The target is a NIF system FeS cluster assembly NifU N-terminal domain-containing protein from Gammaproteobacteria.

Target sequence: MFINTVTVNIDFDYQGQHYELKDVIDIDHIIYHEDFYHCVYLSIAQSNNIDLHSYQLEIMMDQTIVFSNEKGCVQGCVSQGVLDLVLLKKAYQKVECLPVIERIIQQHIPKLECSDNITKALVDAYILGKNAS

Starting minibinder: SEEKYEAVAQALENLYESLFAEKEASDDEETRRKYKQGVNAVFEAYDEVEKGPSKAELRRLRDELVKKLEELGLDDHAETIREEMEEGIEEV

Here is the predicted structure of the unmutated complex.
């Protein structure tokens, strides 16, 4: 199920026209890209038929992106339209490890009915261990 | 979040995965734009499903999604989602 999305908007003027561009971004596909925001601009261009080799794109990429309608792990990572990418990457790491944690539980304690609190504790321990390198 | 909508949500997820895979497999810019815009239509439909619509509203939503896909030239995807959403709507 695709659940980690966010709506993005850009408003700007170019050659006497006003552009109000909108897109929806699936975080799963770009979260680890070296240039996260560049991916967002390109996605907006594709959704709004802006030529990827145009000067319009260059002007658009100087504009502020407004984030809204955050879903899944993006919830709590946007404040007044501004995305906190560091916070988002931390939230995403927790969601990403859940299948691994569930598999480990099944391998060692089959038929265990884990509470949400036990699962959260295991996620936190996993992340702590992973970051300790 | 509501169990009775799981089949409709799954149909939309299957369509999303198909459209996204087709987009990623294409080198043609116009084709990639077509599939991206299909993906956007799926996102819009999914947002409406989360509002807990009635069966009548879901059938209207299905027809709107099908029409958008047909306008984009994605007729096979439109036929598939028409059938899969109806199966899911019957469970609501």
């Amino acid at each position: 199920m695709f659940i980690n999305t966010v709506t993005v908007n850009i408003d700007f003027d170019y050659q006497g026209q006003h552009y109000e561009l909108k897109d929806v971004i699936d975080i799963d596909h770009i979260i680890y890209h070296e240039d996260f925001y560049h991916c967002v601009y390109l996605s907006i261009a594709q959704s709004n038929n802006i030529d990827l080799h145009s000067y319009q794109l260059e002007i658009m990429m100087d504009q502020t992106i407004v984030f809204s309608n955050e879903k899944g792990c993006v919830q709590g990572c946007v404040s007044q339209g501004v995305l906190d990418l560091v916070l988002l990457k931390k939230a995403y790491q927790k969601v990403e490890c859940l299948p691994v944690i569930e598999r480990i539980i099944q391998q060692h304690i089959p038929k265990l009915e884990c509470s949400d609190n036990i699962t959260k504790a295991l996620v936190d321990a996993y992340i702590l261990g992973k970051n300790a390198s | 979040s509501e169990e009775k909508y799981e089949a409709v949500a799954q149909a939309l997820e299957n369509l999303y995965e198909s459209l996204f895979a087709e987009k990623e497999a294409s080198d043609d810019e116009e084709t990639r734009r077509k599939y991206k815009q299909g993906v956007n239509a799926v996102f819009e439909a999914y947002d409406e499903v989360e509002k807990g619509p009635s069966k009548a509203e879901l059938r209207r939503l299905r027809d709107e999604l099908v029409k958008k896909l047909e306008e984009l030239g994605l007729d096979d995807h439109a036929e598939t989602i028409r059938e899969e959403m109806e199966e899911g709507i019957e469970e609501v």

All structures and binding outcomes here are computed predictions, with no affinity measurements behind them.

The first mutant is Glu17Asp/Tyr46Trp. Binder Glu17, on helix 1, has no steady target contact, while Tyr46, on helix 2, rests against target Met1 and Phe2. Predicted binding is stronger, and both replacements are carried forward. Asp17 still lacks a partner and Trp46 covers the same residues, so the larger ring is the likelier cause, though it is not tested alone.

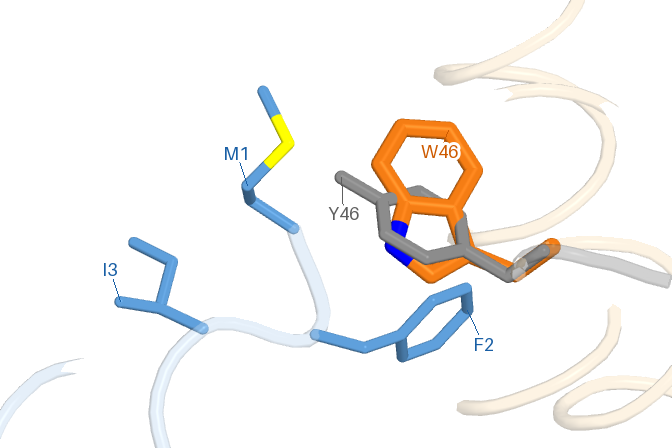
Tyr46Trp beside target Met1, Phe2 and Ile3, with the old side chain gray, the new one orange and target residues blue. These views use one predicted model apiece and draw its polar contacts as dashes; only those that persist from model to model count as bonds in the text.

Tyr16Arg/Asn40Gly changes both helices. Tyr16 touches target Phe2 and hydrogen-bonds to target Asp26 and His29; Asn40 hydrogen-bonds to target Ser47. The mutant ranks far lower than the best design so far and cannot be placed reliably on the target. Lost hydrogen bonds or a helix loosened by glycine could be responsible.

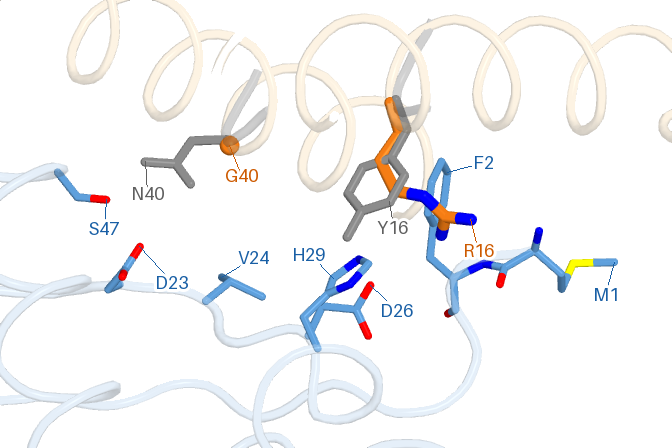
Tyr16Arg/Asn40Gly overlaid on the earlier pose, with target Met1, Phe2, Asp23, Val24, Asp26, His29 and Ser47.

Val42Met replaces a small helix 2 residue lying against target Phe2. This alone is expected to hurt greatly. No dependable complex emerges, which suggests that the space suits compact valine better than a long, flexible side chain.

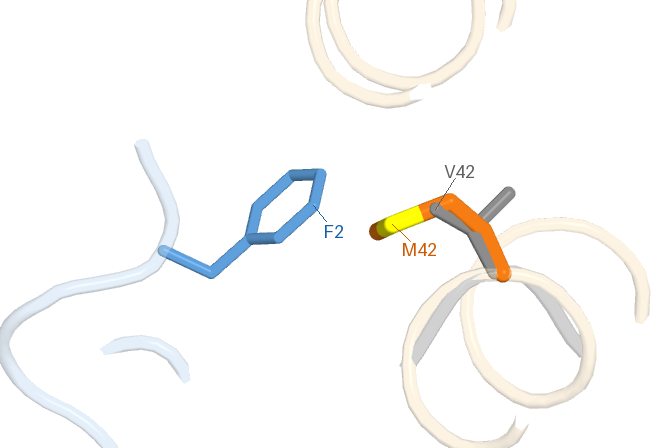
Val42Met overlaid on the earlier pose, beside target Phe2.

Tyr16Phe/Phe20Leu removes the hydroxyl that bonds to target Asp26 and His29, along with the helix 1 ring that leans on that histidine. By the model, the mutant is much less likely to bind, and its placement is uncertain. The hydroxyl may be important, but the two effects cannot be separated.

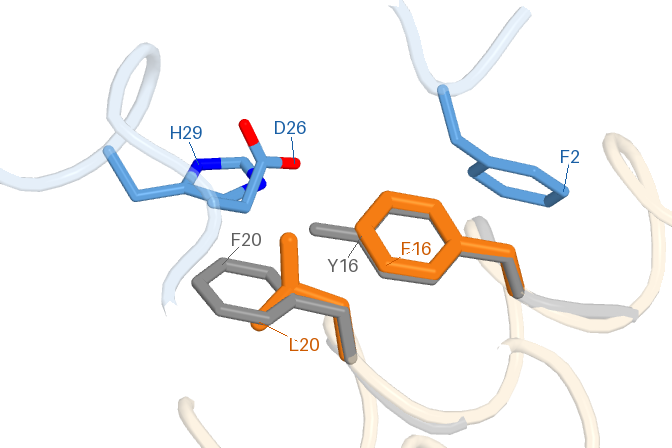
Tyr16Phe/Phe20Leu on the earlier pose, with target Phe2, Asp26 and His29.

In Phe20Tyr/Lys36Leu, the original phenylalanine touches target His29. The lysine, on helix 2, forms a salt bridge with target Asp23, bonds to the target's Val24 backbone and lies against its Gln46. Predicted binding is far weaker, with no clear binding mode. Leucine can make neither polar interaction, a plausible cause, although Tyr20 may contribute.

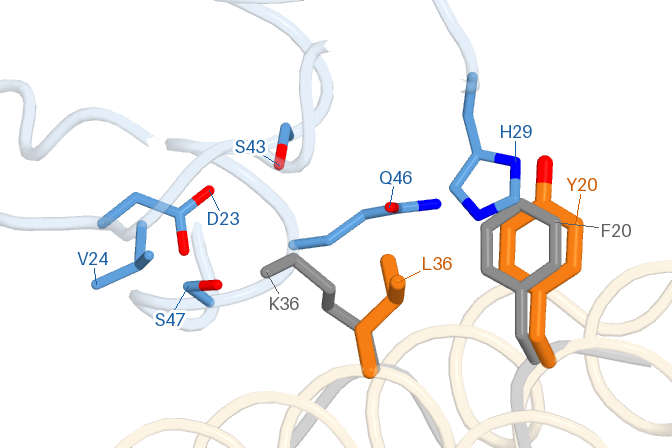
Phe20Tyr/Lys36Leu on the earlier pose, with target Asp23, Val24, His29, Ser43, Gln46 and Ser47.

Tyr16Ile/Trp46Tyr alters two rings that meet target Phe2, the first also bonding to target Asp26 and His29. It ranks much lower and has no trustworthy pose. Tyr46 supports a defined interface in the starting design, so suspicion falls mainly on Ile16, which has neither ring nor hydroxyl.

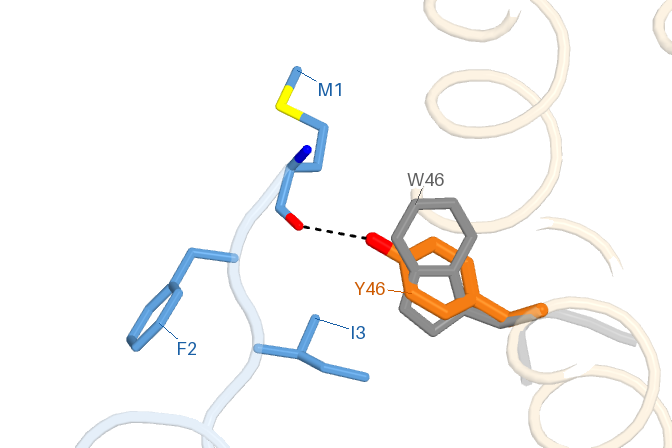
Trp46Tyr beside target Met1, Phe2 and Ile3.

Phe20Val/Asp47Tyr exchanges the ring against target His29 and the helix 2 acid paired with target Lys71. The combination is expected to hurt badly. The model cannot settle on a complex, perhaps because valine has less reach and tyrosine cannot form the salt bridge.

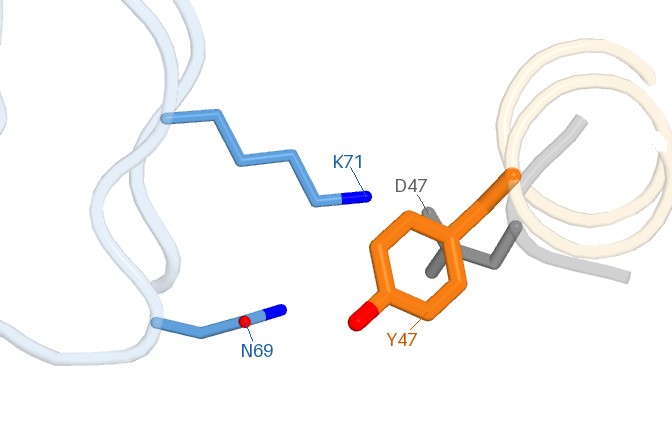
Asp47Tyr on the earlier pose, near target Asn69 and Lys71.

Trp46Val shrinks the side chain covering target Met1 and Phe2. Predicted binding is weaker. Val46 still touches both, and binder Ala9 now reaches target Met1, but binder Gln37 loses its hydrogen bond to the target's Gln46 backbone. A broad ring probably buries this hydrophobic patch more fully.

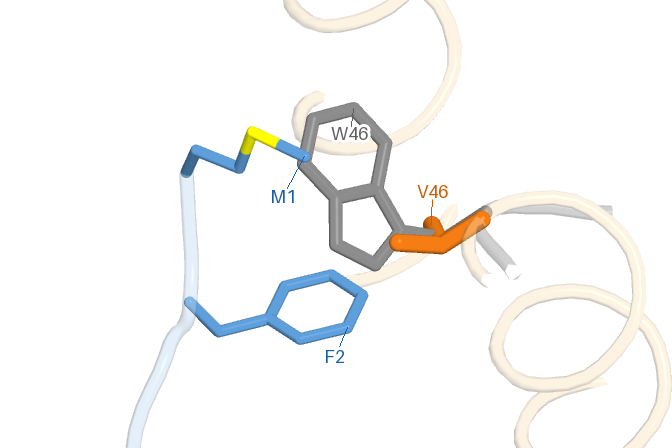
Trp46Val beside target Met1 and Phe2.

Tyr16Thr/Asp47Tyr replaces the tyrosine that engages target Phe2, Asp26 and His29, and the acid facing target Lys71. The model finds it far less likely to bind and gives no reliable placement. Threonine is probably too short to stand in for tyrosine, and the lost charge pair may add to the cost.

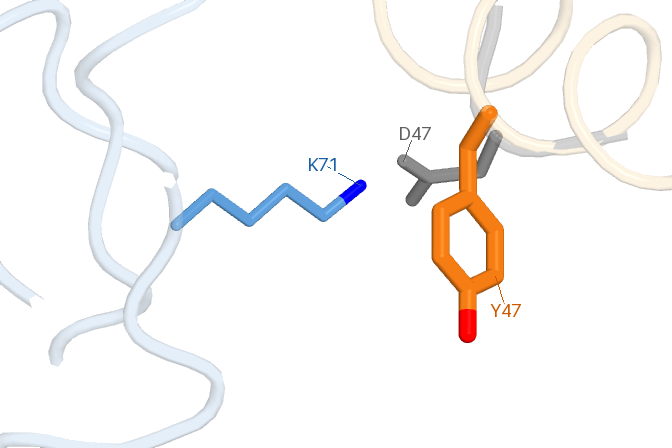
Asp47Tyr on the earlier pose, beside target Lys71.

Tyr16Phe/Phe43Glu removes the hydroxyl directed at target Asp26 and His29, and the helix 2 ring nestled against target Phe2, Thr5 and Val24. It ranks far lower, leaving the binding mode unresolved. Burying a carboxylate in that largely nonpolar site is probably costly, though the missing hydroxyl could matter too.

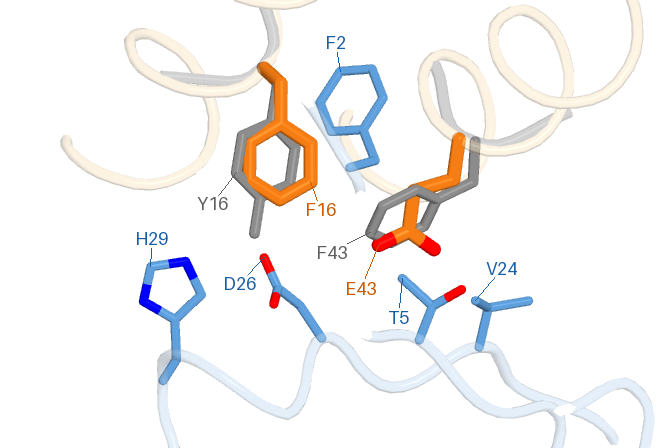
Tyr16Phe/Phe43Glu on the earlier pose, with target Phe2, Thr5, Val24, Asp26 and His29.

Phe20Met/Arg32Lys changes the ring on target His29 and a helix 2 arginine that only grazes target Gln46. Predicted binding is essentially unchanged, and neither replacement is kept. Met20 maintains the histidine contact and Lys32 remains marginal, so position 20 apparently need not be aromatic.

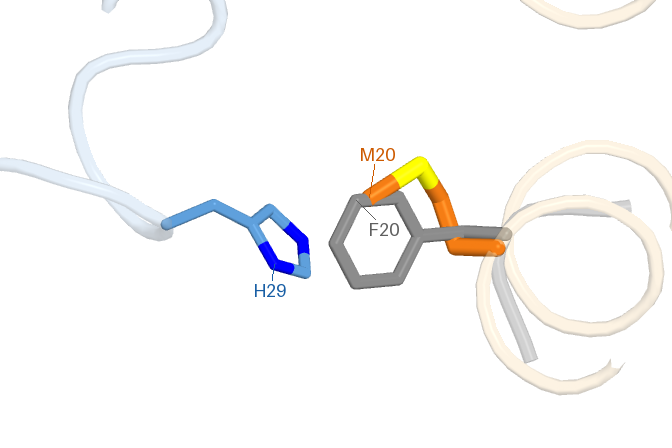
Phe20Met beside target His29.

In Leu12Glu/Glu50Arg, the original leucine on helix 1 just brushes target Phe2, while the glutamate on helix 2 pairs with target Lys71. The pair is expected to hurt severely, and no credible complex results. Arginine may repel the lysine, and a charge at position 12 could disturb the binder's own packing.

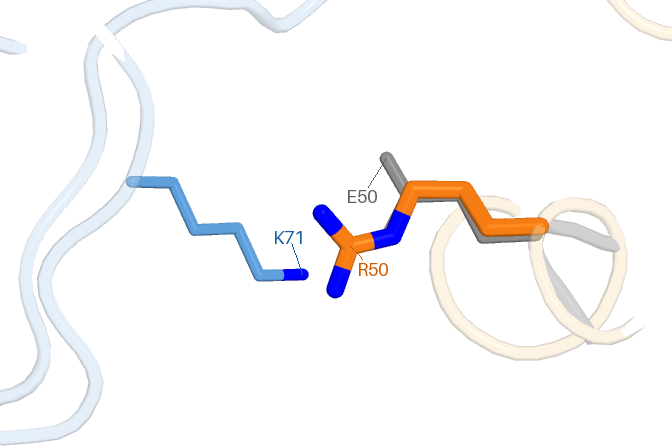
Glu50Arg on the earlier pose, beside target Lys71.

Gln37Glu turns a helix 2 amide into an acid. Gln37 hydrogen-bonds to the target's Gln46 backbone and Asn49. By the model, the mutant is much less likely to bind, and its pose is uncertain. Glutamate is similar in size but cannot donate a hydrogen bond to a backbone carbonyl, which probably explains the loss together with the added charge.

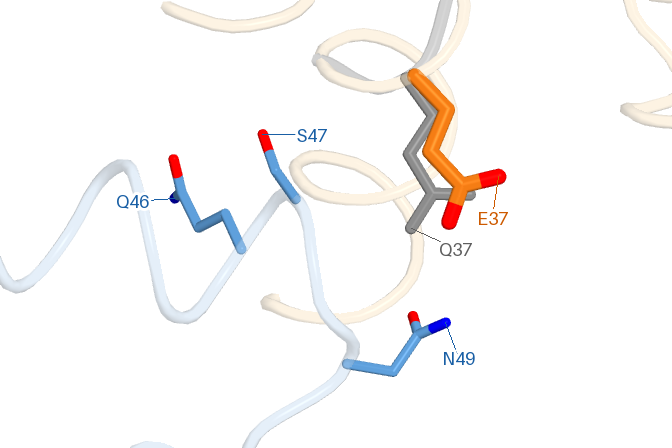
Gln37Glu on the earlier pose, with target Gln46, Ser47 and Asn49.

Glu29Trp replaces a helix 2 acid that touches target Leu52, bonds to its backbone and sits near the like charge of target Asp51. The mutant ranks higher and becomes the best design so far. Trp29 spreads across target Leu42, Ala45, Gln46 and Leu52. The added burial probably outweighs the lost hydrogen bond. Relief of repulsion is a less certain explanation, because binder Glu30 now approaches target Asp51.

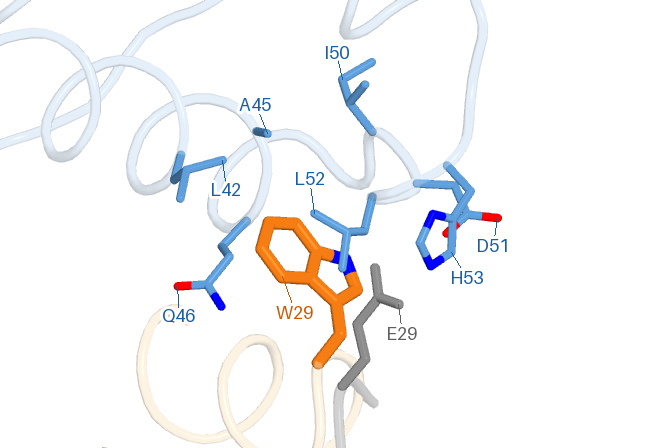
Glu29Trp among target Leu42, Ala45, Gln46, Ile50, Asp51, Leu52 and His53.

Trp29Tyr/Glu50Asp reduces that ring and shortens an acid that now only skims target Lys71. Predicted binding is much weaker. Tyr29 keeps target Gln46 and Leu52 and bonds to the target's Ile50 backbone, but no longer reaches its Leu42 or Ala45. Asp50 has no steady partner, and binder Glu13 loses its bond to the target's Met1 backbone. Reduced hydrophobic coverage is a likely factor, though neither replacement is isolated.

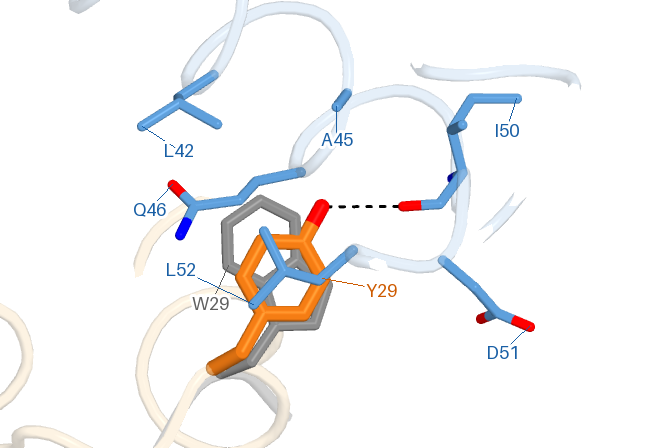
Trp29Tyr among target Leu42, Ala45, Gln46, Ile50, Asp51 and Leu52.

Arg33Leu/Asp47Ser removes two helix 2 charges. Arg33 lies along target Gln46 and bonds to target Asn49, while Asp47 pairs with target Lys71. The mutant ranks far lower and cannot be positioned with confidence. Losing either polar link could account for this.

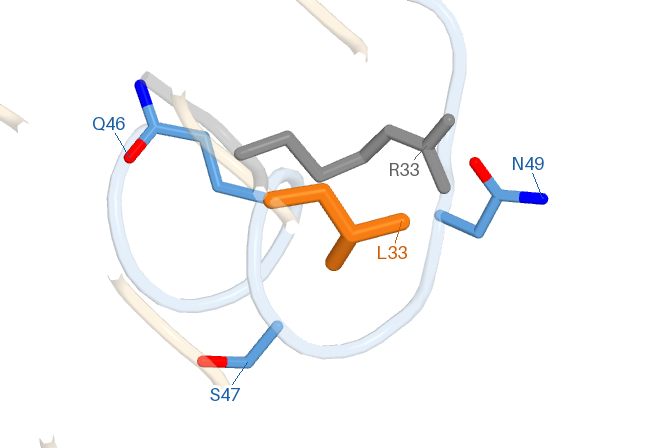
Arg33Leu beside target Gln46, Ser47 and Asn49.

Trp29Glu/Gln37Arg replaces the ring spanning target Leu42, Ala45, Gln46 and Leu52, and the amide bonded to target Gln46 and Asn49. This is expected to hurt greatly. Glu29 touches only target Leu52, and Arg37 retains only the Asn49 bond. Binder Arg33 gains backbone bonds to target Ala45, Gln46 and Ile50, and binder Glu30 no longer sits near target Asp51, but these changes apparently cannot offset the losses.

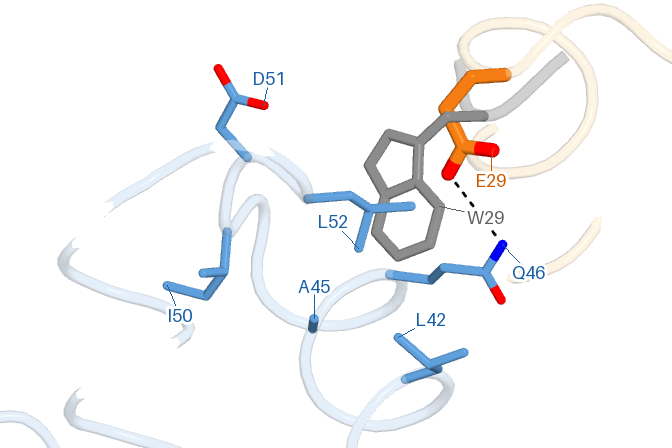
Trp29Glu among target Leu42, Ala45, Gln46, Ile50, Asp51 and Leu52.

Lys36Val/Val42Met changes the lysine that engages target Asp23, Val24 and Gln46, and the valine against target Phe2. Predicted binding is far weaker, with no dependable pose. Met42 is already very damaging alone, so this says little about Val36.

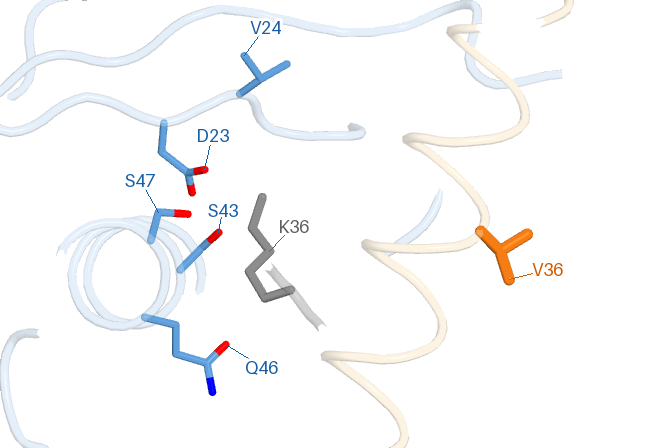
Lys36Val on the earlier pose, with target Asp23, Val24, Ser43, Gln46 and Ser47.

Glu13Trp replaces a helix 1 acid that rests on target Met1 and hydrogen-bonds to its backbone. The mutant is less likely to bind, by the model. Trp13 touches target Met1 and Phe2 but lacks the hydrogen bond, suggesting that a polar link to the target's N-terminus is worth more here than extra bulk.

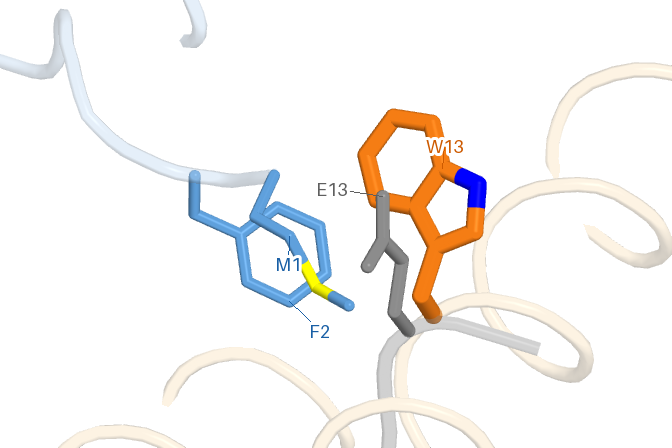
Glu13Trp beside target Met1 and Phe2.

The best design overall is Glu17Asp/Glu29Trp/Tyr46Trp. It ranks far higher than the starting design, and its interface is predicted with confidence.

Final sequence: SEEKYEAVAQALENLYDSLFAEKEASDDWETRRKYKQGVNAVFEAWDEVEKGPSKAELRRLRDELVKKLEELGLDDHAETIREEMEEGIEEV

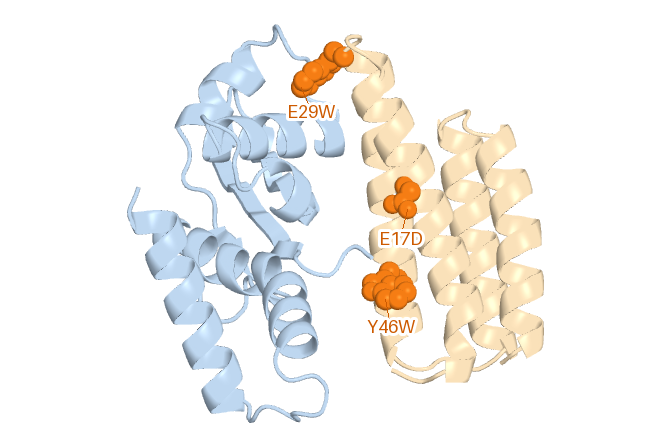
The final complex, with the target pale blue, the binder pale orange and side chains that differ from the start as orange spheres.

The predictions favor broad hydrophobic side chains on two target patches. Binder Trp29 covers the one formed by target Leu42, Ala45, Gln46 and Leu52, and binder Trp46 covers target Met1 and Phe2. Beside that phenylalanine, the binder does best with compact Val42 and nonpolar Phe43. Against target His29, either phenylalanine or methionine appears to serve at binder position 20.

They also favor keeping the binder's polar links: Glu13 to the target's Met1 backbone, Tyr16 to its Asp26 and His29, Gln37 to its Gln46 backbone and Asn49, Arg33 to its Asn49, Asn40 to its Ser47, and the salt bridges from Lys36 to its Asp23 and from Asp47 to its Lys71. Only Glu13 and Gln37 are tested singly; the case for the others rests on paired replacements.

Extra bulk is not favored everywhere, as binder Met42 and Trp13 show. The predictions also argue against an acid at binder position 37 and a small residue at 46 and, less directly, against shrinking Trp29, replacing Tyr16 or putting a charge at 43.